Changing a nanobody against a retrotransposon-derived RNase H-like protein

The target is the reverse transcriptase/retrotransposon-derived protein RNase H-like domain-containing protein of Austropuccinia psidii MF-1, possibly a single domain of it.

Target sequence: MAVDRVKAFESLKQALTTTPLLLMPDFKIPFKLYIDASRDGLGAALHQVQIIKDKPVEGPICFLSRKIKPTEARYGASQMECLCIVWALEKLNYFLGGCVF

Starting nanobody, numbered sequentially like the target: QVQLVESGGGLVQPRGSLRLSCAASGFSTIISRMSWYRQAPGKEREMVSTISWLRGRTNYSDSVKGRFTISRDNAKNTVYLHMNSLKPEDTAVYYCNAGASGDGPWGQGTQVTVSS

This is the structural model for those sequences.
């Protein structure tokens, strides 16, 4: 538990400190939403695959994270995943506003 | 409407290697984790390996640890299972799964047979 929390934190910290170039959203193409739910926290990254210089390039548009509330700590893995999805969709409504996934 | 297509199975000699692929298509764009499960004749389906898309965290069952490697290609929506040092006990239908704890959609499976 504690070791897993440290590893998760270090992984997130690594991602934030090795900043990739963020893509500008292209609302004409589908978004990809990555989520990762654990007792260490909820994470999400919104991506797209865009054609740049005639090649497909996948890159991030934005990142989200949130700590688990005490009342959520008792959730099972499937419940935590659903929570993460609902939370991410709510926060990313600007990008996803009614888009069919 | 998520479709998962496994490929790369086949007949292989013991101590041989195979690479399985699981391509996801026609699905929603929400991606959490991908898993490989396997089911040998007369046995229950068991977890083999998992990978989280966002952080790349991997887990392996004890029976495959050190021999199998899971990896992902986010741009292709594809997950791979690199299987080395194969044993007859690894003979099974291998399935990929796109959900938490095996609740999500399943592929049709790909047969792996390790001859004695």
């Amino acid at each position: 538990m504690a070791v897993d929390r440290v590893k998760a934190f270090e992984s997130l910290k690594q991602a934030l400190t090795t900043t990739p170039l963020l893509l500008m959203p292209d609302f004409k193409i589908p978004f990809k939403l990555y989520i990762d739910a654990s007792r260490d926290g909820l994470g999400a990254a919104l991506h797209q695959v865009q054609i740049i210089k005639d090649k497909p390039v996948e890159g991030p548009i934005c990142f989200l994270s949130r700590k688990i509330k005490p009342t959520e700590a008792r959730y099972g893995a499937s419940q935590m995943e659903c929570l993460c999805i609902v939370w991410a969709l709510e926060k990313l409504n600007y990008f996803l506003g009614g888009c069919v996934f | 409407q998520v479709q998962l297509v496994e490929s790369g199975g086949g007949l292989v000699q013991p101590r041989g290697s195979l690479r399985l692929s699981c391509a996801a298509s026609g699905f929603s764009t929400i991606i959490s984790r991908m898993s490989w499960y396997r089911q040998a004749p007369g046995k229950e389906r068991e977890m083999v390996s998992t990978i989280s898309w966002l952080r790349g965290r991997t887990n392996y069952s004890d029976s495959v640890k050190g021999r199998f490697t899971i990896s992902r290609d986010n741009a292709k929506n594809t997950v791979y299972l690199h299987m080395n040092s194969l044993k007859p006990e690894d003979t099974a239908v291998y399935y990929c799964n796109a959900g938490a704890s095996g609740d999500g959609p399943w592929g049709q499976g790909t047969q792996v047979t390790v001859s004695s």

All structures and effects on binding described here are computed predictions, not measurements.

The first candidate changes the starting design, our initial baseline, by R33K. Binder R33, in CDR1, has no steady contact with the target. Relative to the baseline, the predicted interaction is neither stronger nor weaker. Lysine finds no steady partner either, so the change simply trades one unengaged positive charge for another.

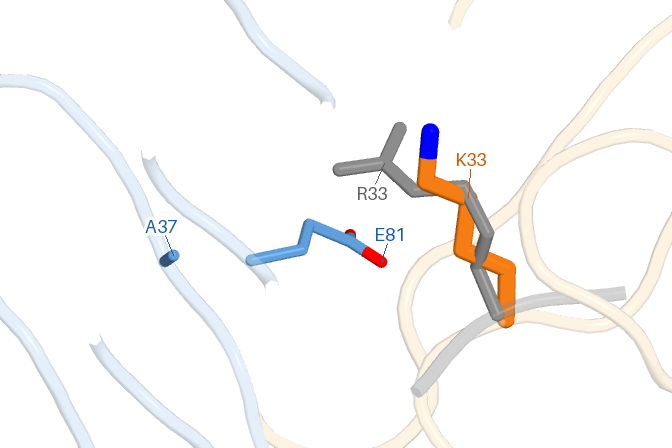
R33K near target A37 and E81, with the old side chain gray, the new one orange and target residues blue. In every panel, a dashed line is a polar contact in that particular model; the discussion ignores those that don't recur across predictions.

Next comes L54G/S101R. Binder L54, in CDR2, rests against target strand residues Y34, D36, G43 and A44, while S101, in CDR3, only grazes target S78. Swapping in this pair is expected to leave a weaker binder. The complex no longer has a reliable model. Glycine removes the leucine's packing surface, but the arginine could also be responsible.

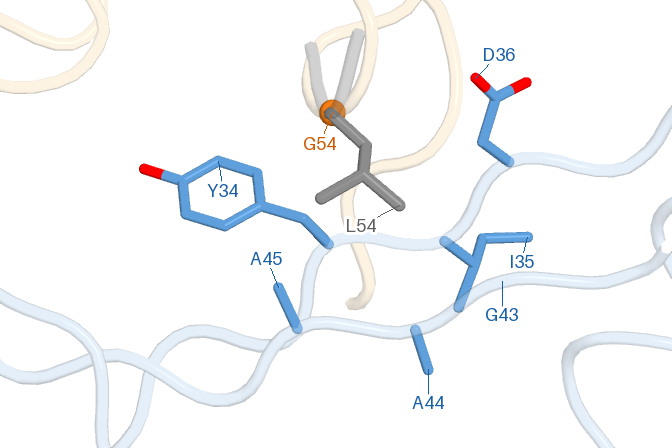
L54G with target Y34, D36, G43 and A44.

L54R changes that same leucine alone. This variant is predicted to bind worse, and its position on the target becomes uncertain. A long, charged side chain may be a poor substitute where leucine covers an aromatic ring and two very small residues, even with the acidic target D36 nearby.

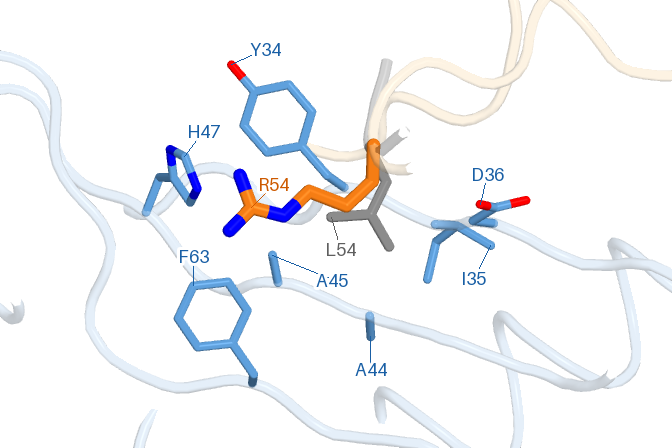
L54R with target Y34, D36, A44 and H47.

T29I/L54I combines another replacement of the leucine with a change in CDR1, where binder T29 forms a backbone-to-backbone hydrogen bond with target L33. The predicted interaction is far weaker than the baseline's. No dependable arrangement emerges, and this candidate alone cannot show which isoleucine is to blame.

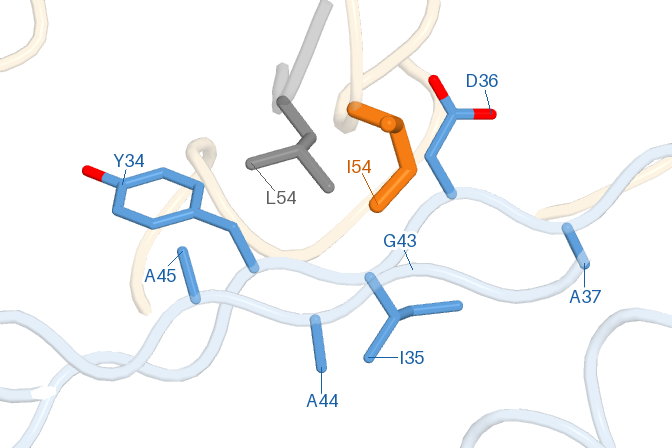
L54I, laid onto the baseline's pose, with target Y34, D36, G43 and A44.

L54F puts an aromatic ring in place of the leucine beside target Y34. Swapping it in is predicted to weaken binding, and the docking is again uncertain. Being nonpolar is apparently not enough here: a broad, rigid ring may not fit where leucine does.

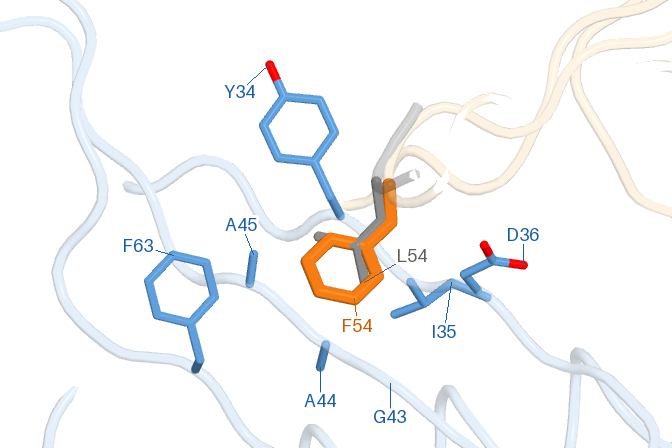
L54F with target Y34, G43, A44 and F63.

L54N offers the same target patch a polar side chain of roughly leucine's shape. The variant is expected to bind worse, with no well-defined complex. Taken together, the changes at binder position 54 suggest that both leucine's shape and its nonpolar surface matter.

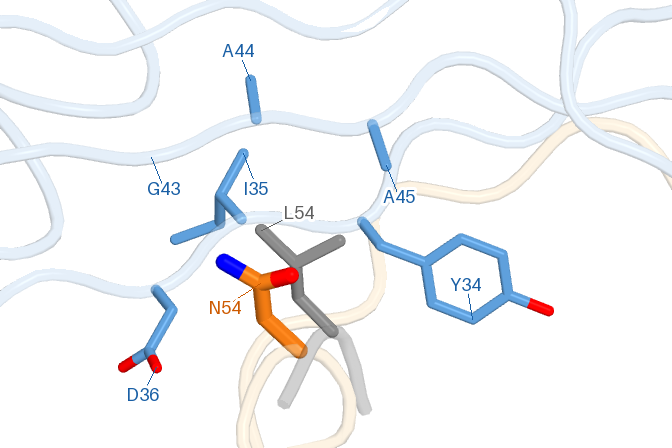
L54N with target Y34, D36, G43 and A44.

S32L alters a CDR1 serine that lies against target I35 and hydrogen-bonds to E81 on a target helix. Relative to the baseline, the modelled interaction is weaker. The nanobody has no clear placement, plausibly because leucine cannot supply the hydrogen bond and needs more room.

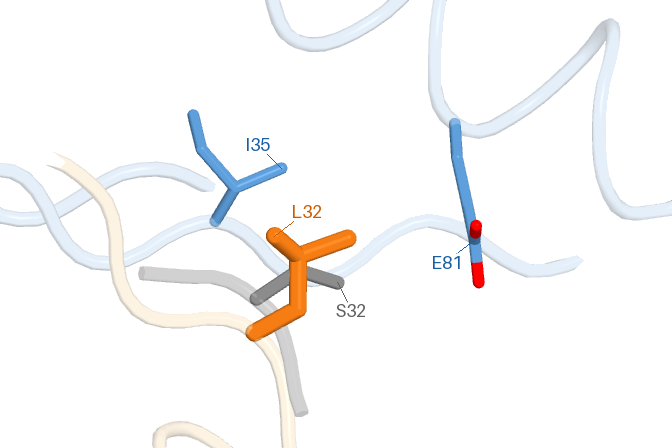
S32L with target I35 and E81.

D103N removes a negative charge from a CDR3 residue that has no lasting contact with the target. The change is predicted to leave an equally good binder. Asparagine also stays unengaged, so this charge seems to matter little to the interface.

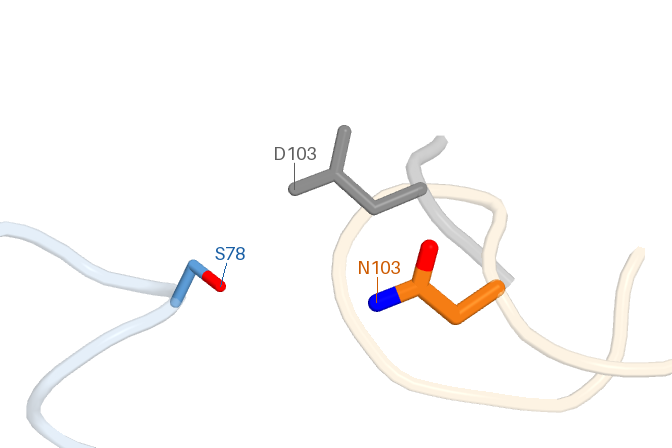
D103N near target S78.

T29I now appears alone, at the binder residue whose backbone pairs with target L33. The variant is predicted to bind far worse, and no trustworthy complex is found. This change is therefore enough to account for the large loss with T29I/L54I. The contacts do not explain why, since isoleucine has the same backbone groups and branches much as threonine does.

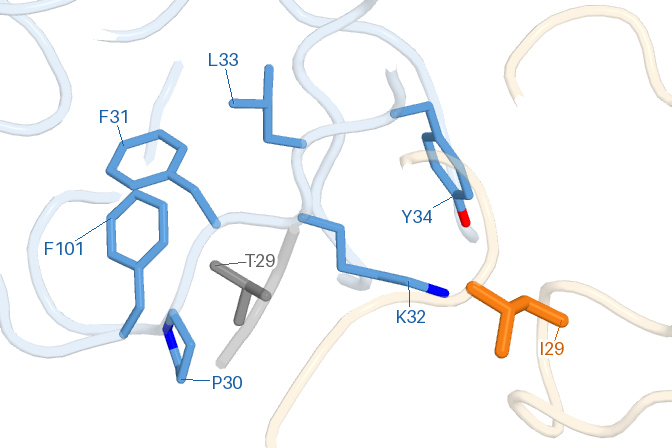
T29I, laid onto the baseline's pose, with target P30, F31, L33 and F101.

S32I/R57Y replaces the binder serine that bonds to target E81 and a CDR2 arginine that forms a salt bridge with target D36. The pair makes the predicted interaction weaker, leaving the binding geometry unresolved. Each change removes a polar partner for an acidic target residue, so either or both could contribute.

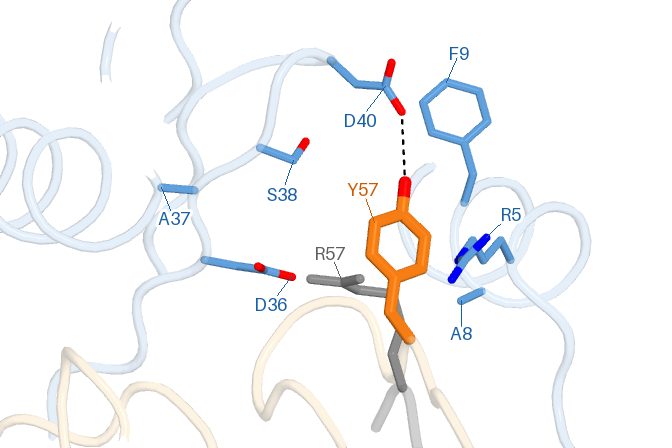
R57Y with target D36, A37, S38 and D40.

A100R lengthens a CDR3 residue that just brushes target E81. The result is expected to bind as well as the baseline. Arginine lies against the glutamate without forming a salt bridge, a reminder that bringing opposite charges together does not guarantee a gain.

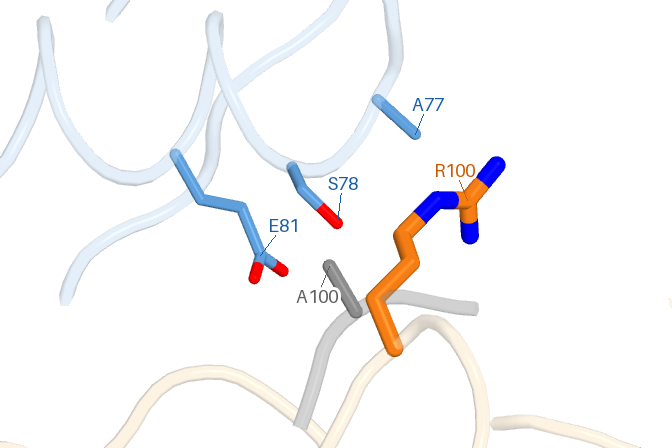
A100R with target A77, S78 and E81.

S52T adds a methyl group to a CDR2 serine that hydrogen-bonds to target D36. This variant is predicted to bind better, and it becomes the baseline. Threonine keeps the hydrogen bond and also packs against D36. Further hydrogen bonds appear from binder R55 and R57 to the backbones of target G41 and A37, respectively, and from binder S101 to target S78. The branched side chain may steady CDR2 and help seat the nanobody.

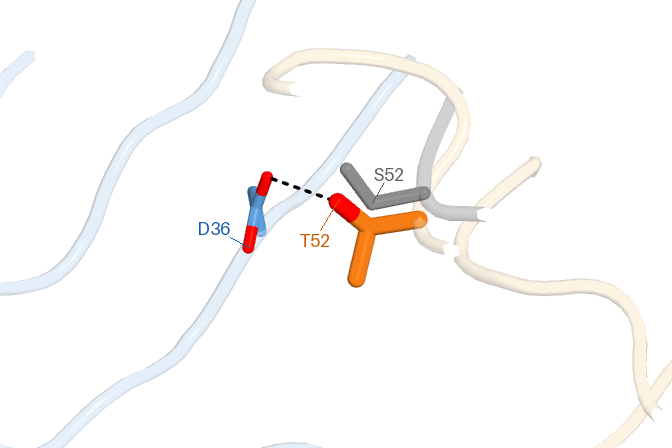
S52T with target D36.

T29W/R57H is built on this new baseline. Here binder T29 pairs with the target L33 backbone and touches target F101, while binder R57 has its salt bridge to target D36, bonds to the A37 backbone and lies against S38. The predicted interaction is weaker. Tryptophan keeps the threonine's contacts, but histidine hardly reaches D36, and binder F27 loses contact with target K32. Losing the arginine's interactions is a plausible cause, though neither change is tested alone.

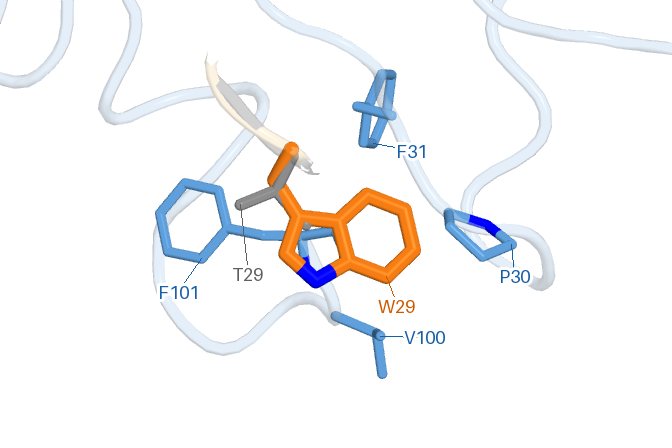
T29W with target P30, F31, V100 and F101.

In G56P/S101K, the binder's CDR2 glycine only skims target D36, and its CDR3 serine hydrogen-bonds to target S78. Swapping in the pair is expected to give a weaker binder. Proline makes no steady contact, lysine merely grazes target A77 and S78, and CDR1 packing shifts. Either the lost hydrogen bond or proline's constraint on the loop could be responsible.

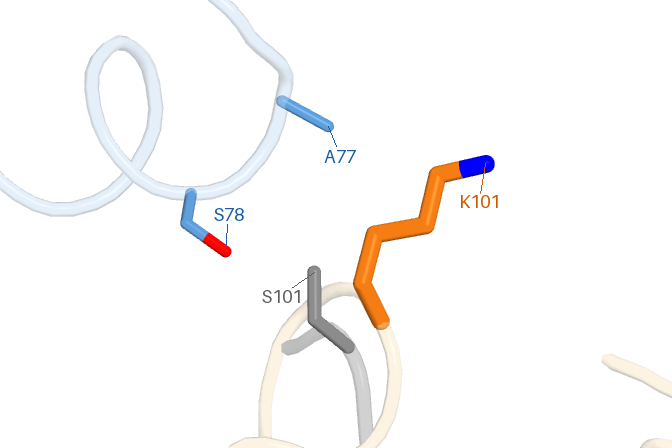
S101K with target A77 and S78.

R33K/S101F replaces that serine together with binder R33, which in the current baseline packs against target E81 and forms a salt bridge with it. The variant is expected to bind better, and both changes are carried forward. Lysine keeps the salt bridge, while the new phenylalanine lies across target helix residues S78, E81, C82 and I85. The ring suits the nonpolar surfaces of C82 and I85, but the gain belongs to the pair, since R33K was tested alone only when that position was unengaged.

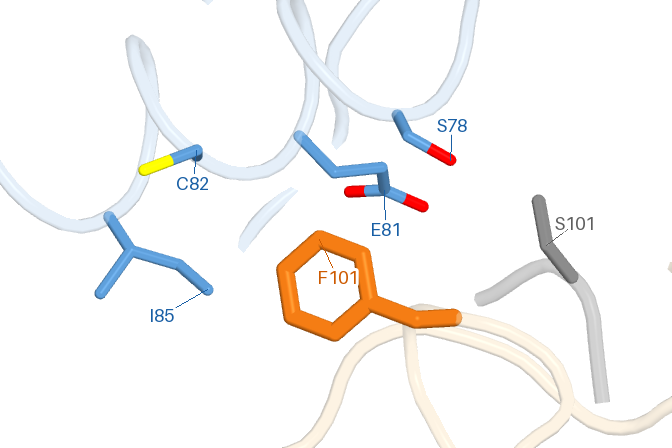
S101F with target S78, E81, C82 and I85.

I31Y changes a CDR1 residue whose backbone hydrogen-bonds to target L33 and I35 and whose side chain lies against target K32 and Y34. It makes the predicted interaction stronger and joins the baseline. Tyrosine keeps all these contacts, and binder T29 regains a contact with target F101 that the previous step had lost. The ring may cover the lysine's chain and the target tyrosine more fully, although its partners are unchanged.

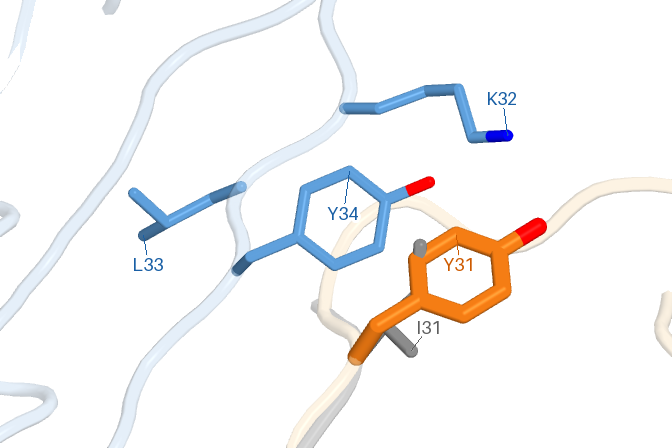
I31Y with target K32, L33 and Y34.

S32G strips the side chain from the binder serine between target I35 and E81. The change is predicted to leave a weaker binder. The hydrogen bond disappears, glycine scarcely meets I35, and binder F27, I30 and L54 each lose a contact. With both larger and smaller replacements faring worse, the position appears to need a compact hydrogen-bond donor.

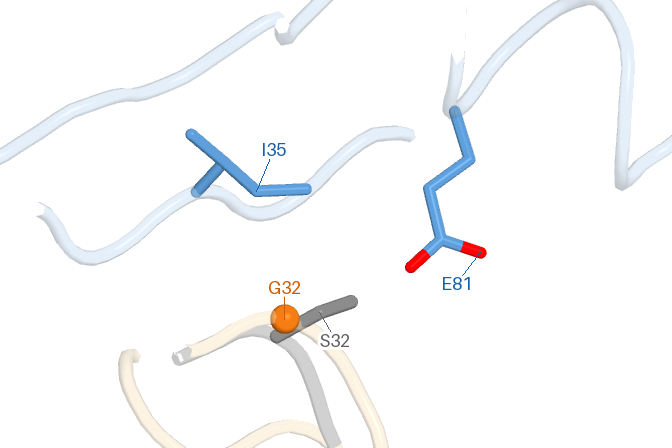
S32G with target I35 and E81.

S28K/I30F changes two CDR1 residues: S28 lightly touches target K32, and I30 packs against target L33 and F101. This variant is predicted to bind worse. The new lysine remains marginal, while phenylalanine keeps target L33 but trades target F101 for I85. The ring may fit less well, or the lysine may be repelled by target K32; the pair does not separate these possibilities.

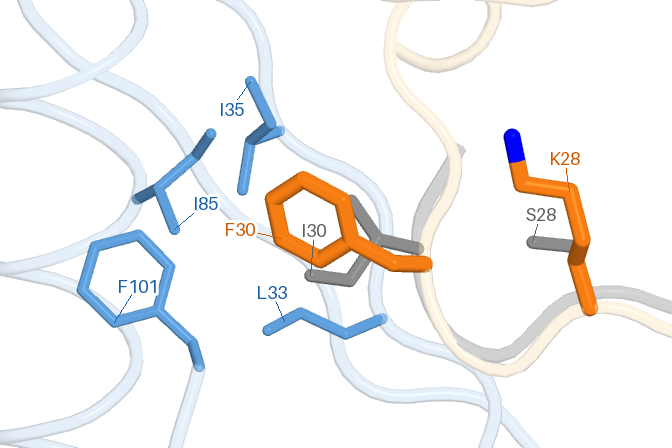
S28K/I30F with target L33, I35, I85 and F101.

The best design overall carries I31Y/R33K/S52T/S101F. It has a confidently modelled interface and is predicted to bind far better than the starting nanobody.

Final sequence: QVQLVESGGGLVQPRGSLRLSCAASGFSTIYSKMSWYRQAPGKEREMVSTITWLRGRTNYSDSVKGRFTISRDNAKNTVYLHMNSLKPEDTAVYYCNAGAFGDGPWGQGTQVTVSS

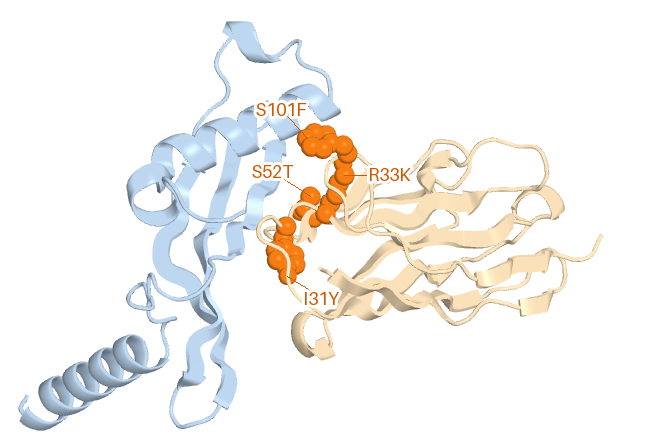
The final complex, with the target pale blue, the binder pale orange and side chains that differ from the start as orange spheres.

The predictions favor a binder that pairs its backbone with the target strand at L33 and I35, using CDR1 positions 29 and 31. Threonine suits 29, isoleucine at 30 covers target L33 and F101, and tyrosine at 31 covers target K32 and Y34. In CDR2, W53 and L54 also pack against target Y34, with leucine preferred over every alternative tried at 54.

Two acidic target residues call for polar partners. D36 is held by binder T52, R55 and R57, and E81 by the small hydroxyl side chain of binder S32 and the positive charge of K33. Alongside that lysine, the models favor phenylalanine at binder position 101, lying on the target helix around C82 and I85.

The predictions argue most strongly against isoleucine at binder position 29, and also against replacing L54 or S32. Replacing R57, or putting a positive charge at binder position 101, looks unfavorable too, though only in paired changes. Altering the charge at binder position 100 or 103 brings no predicted benefit.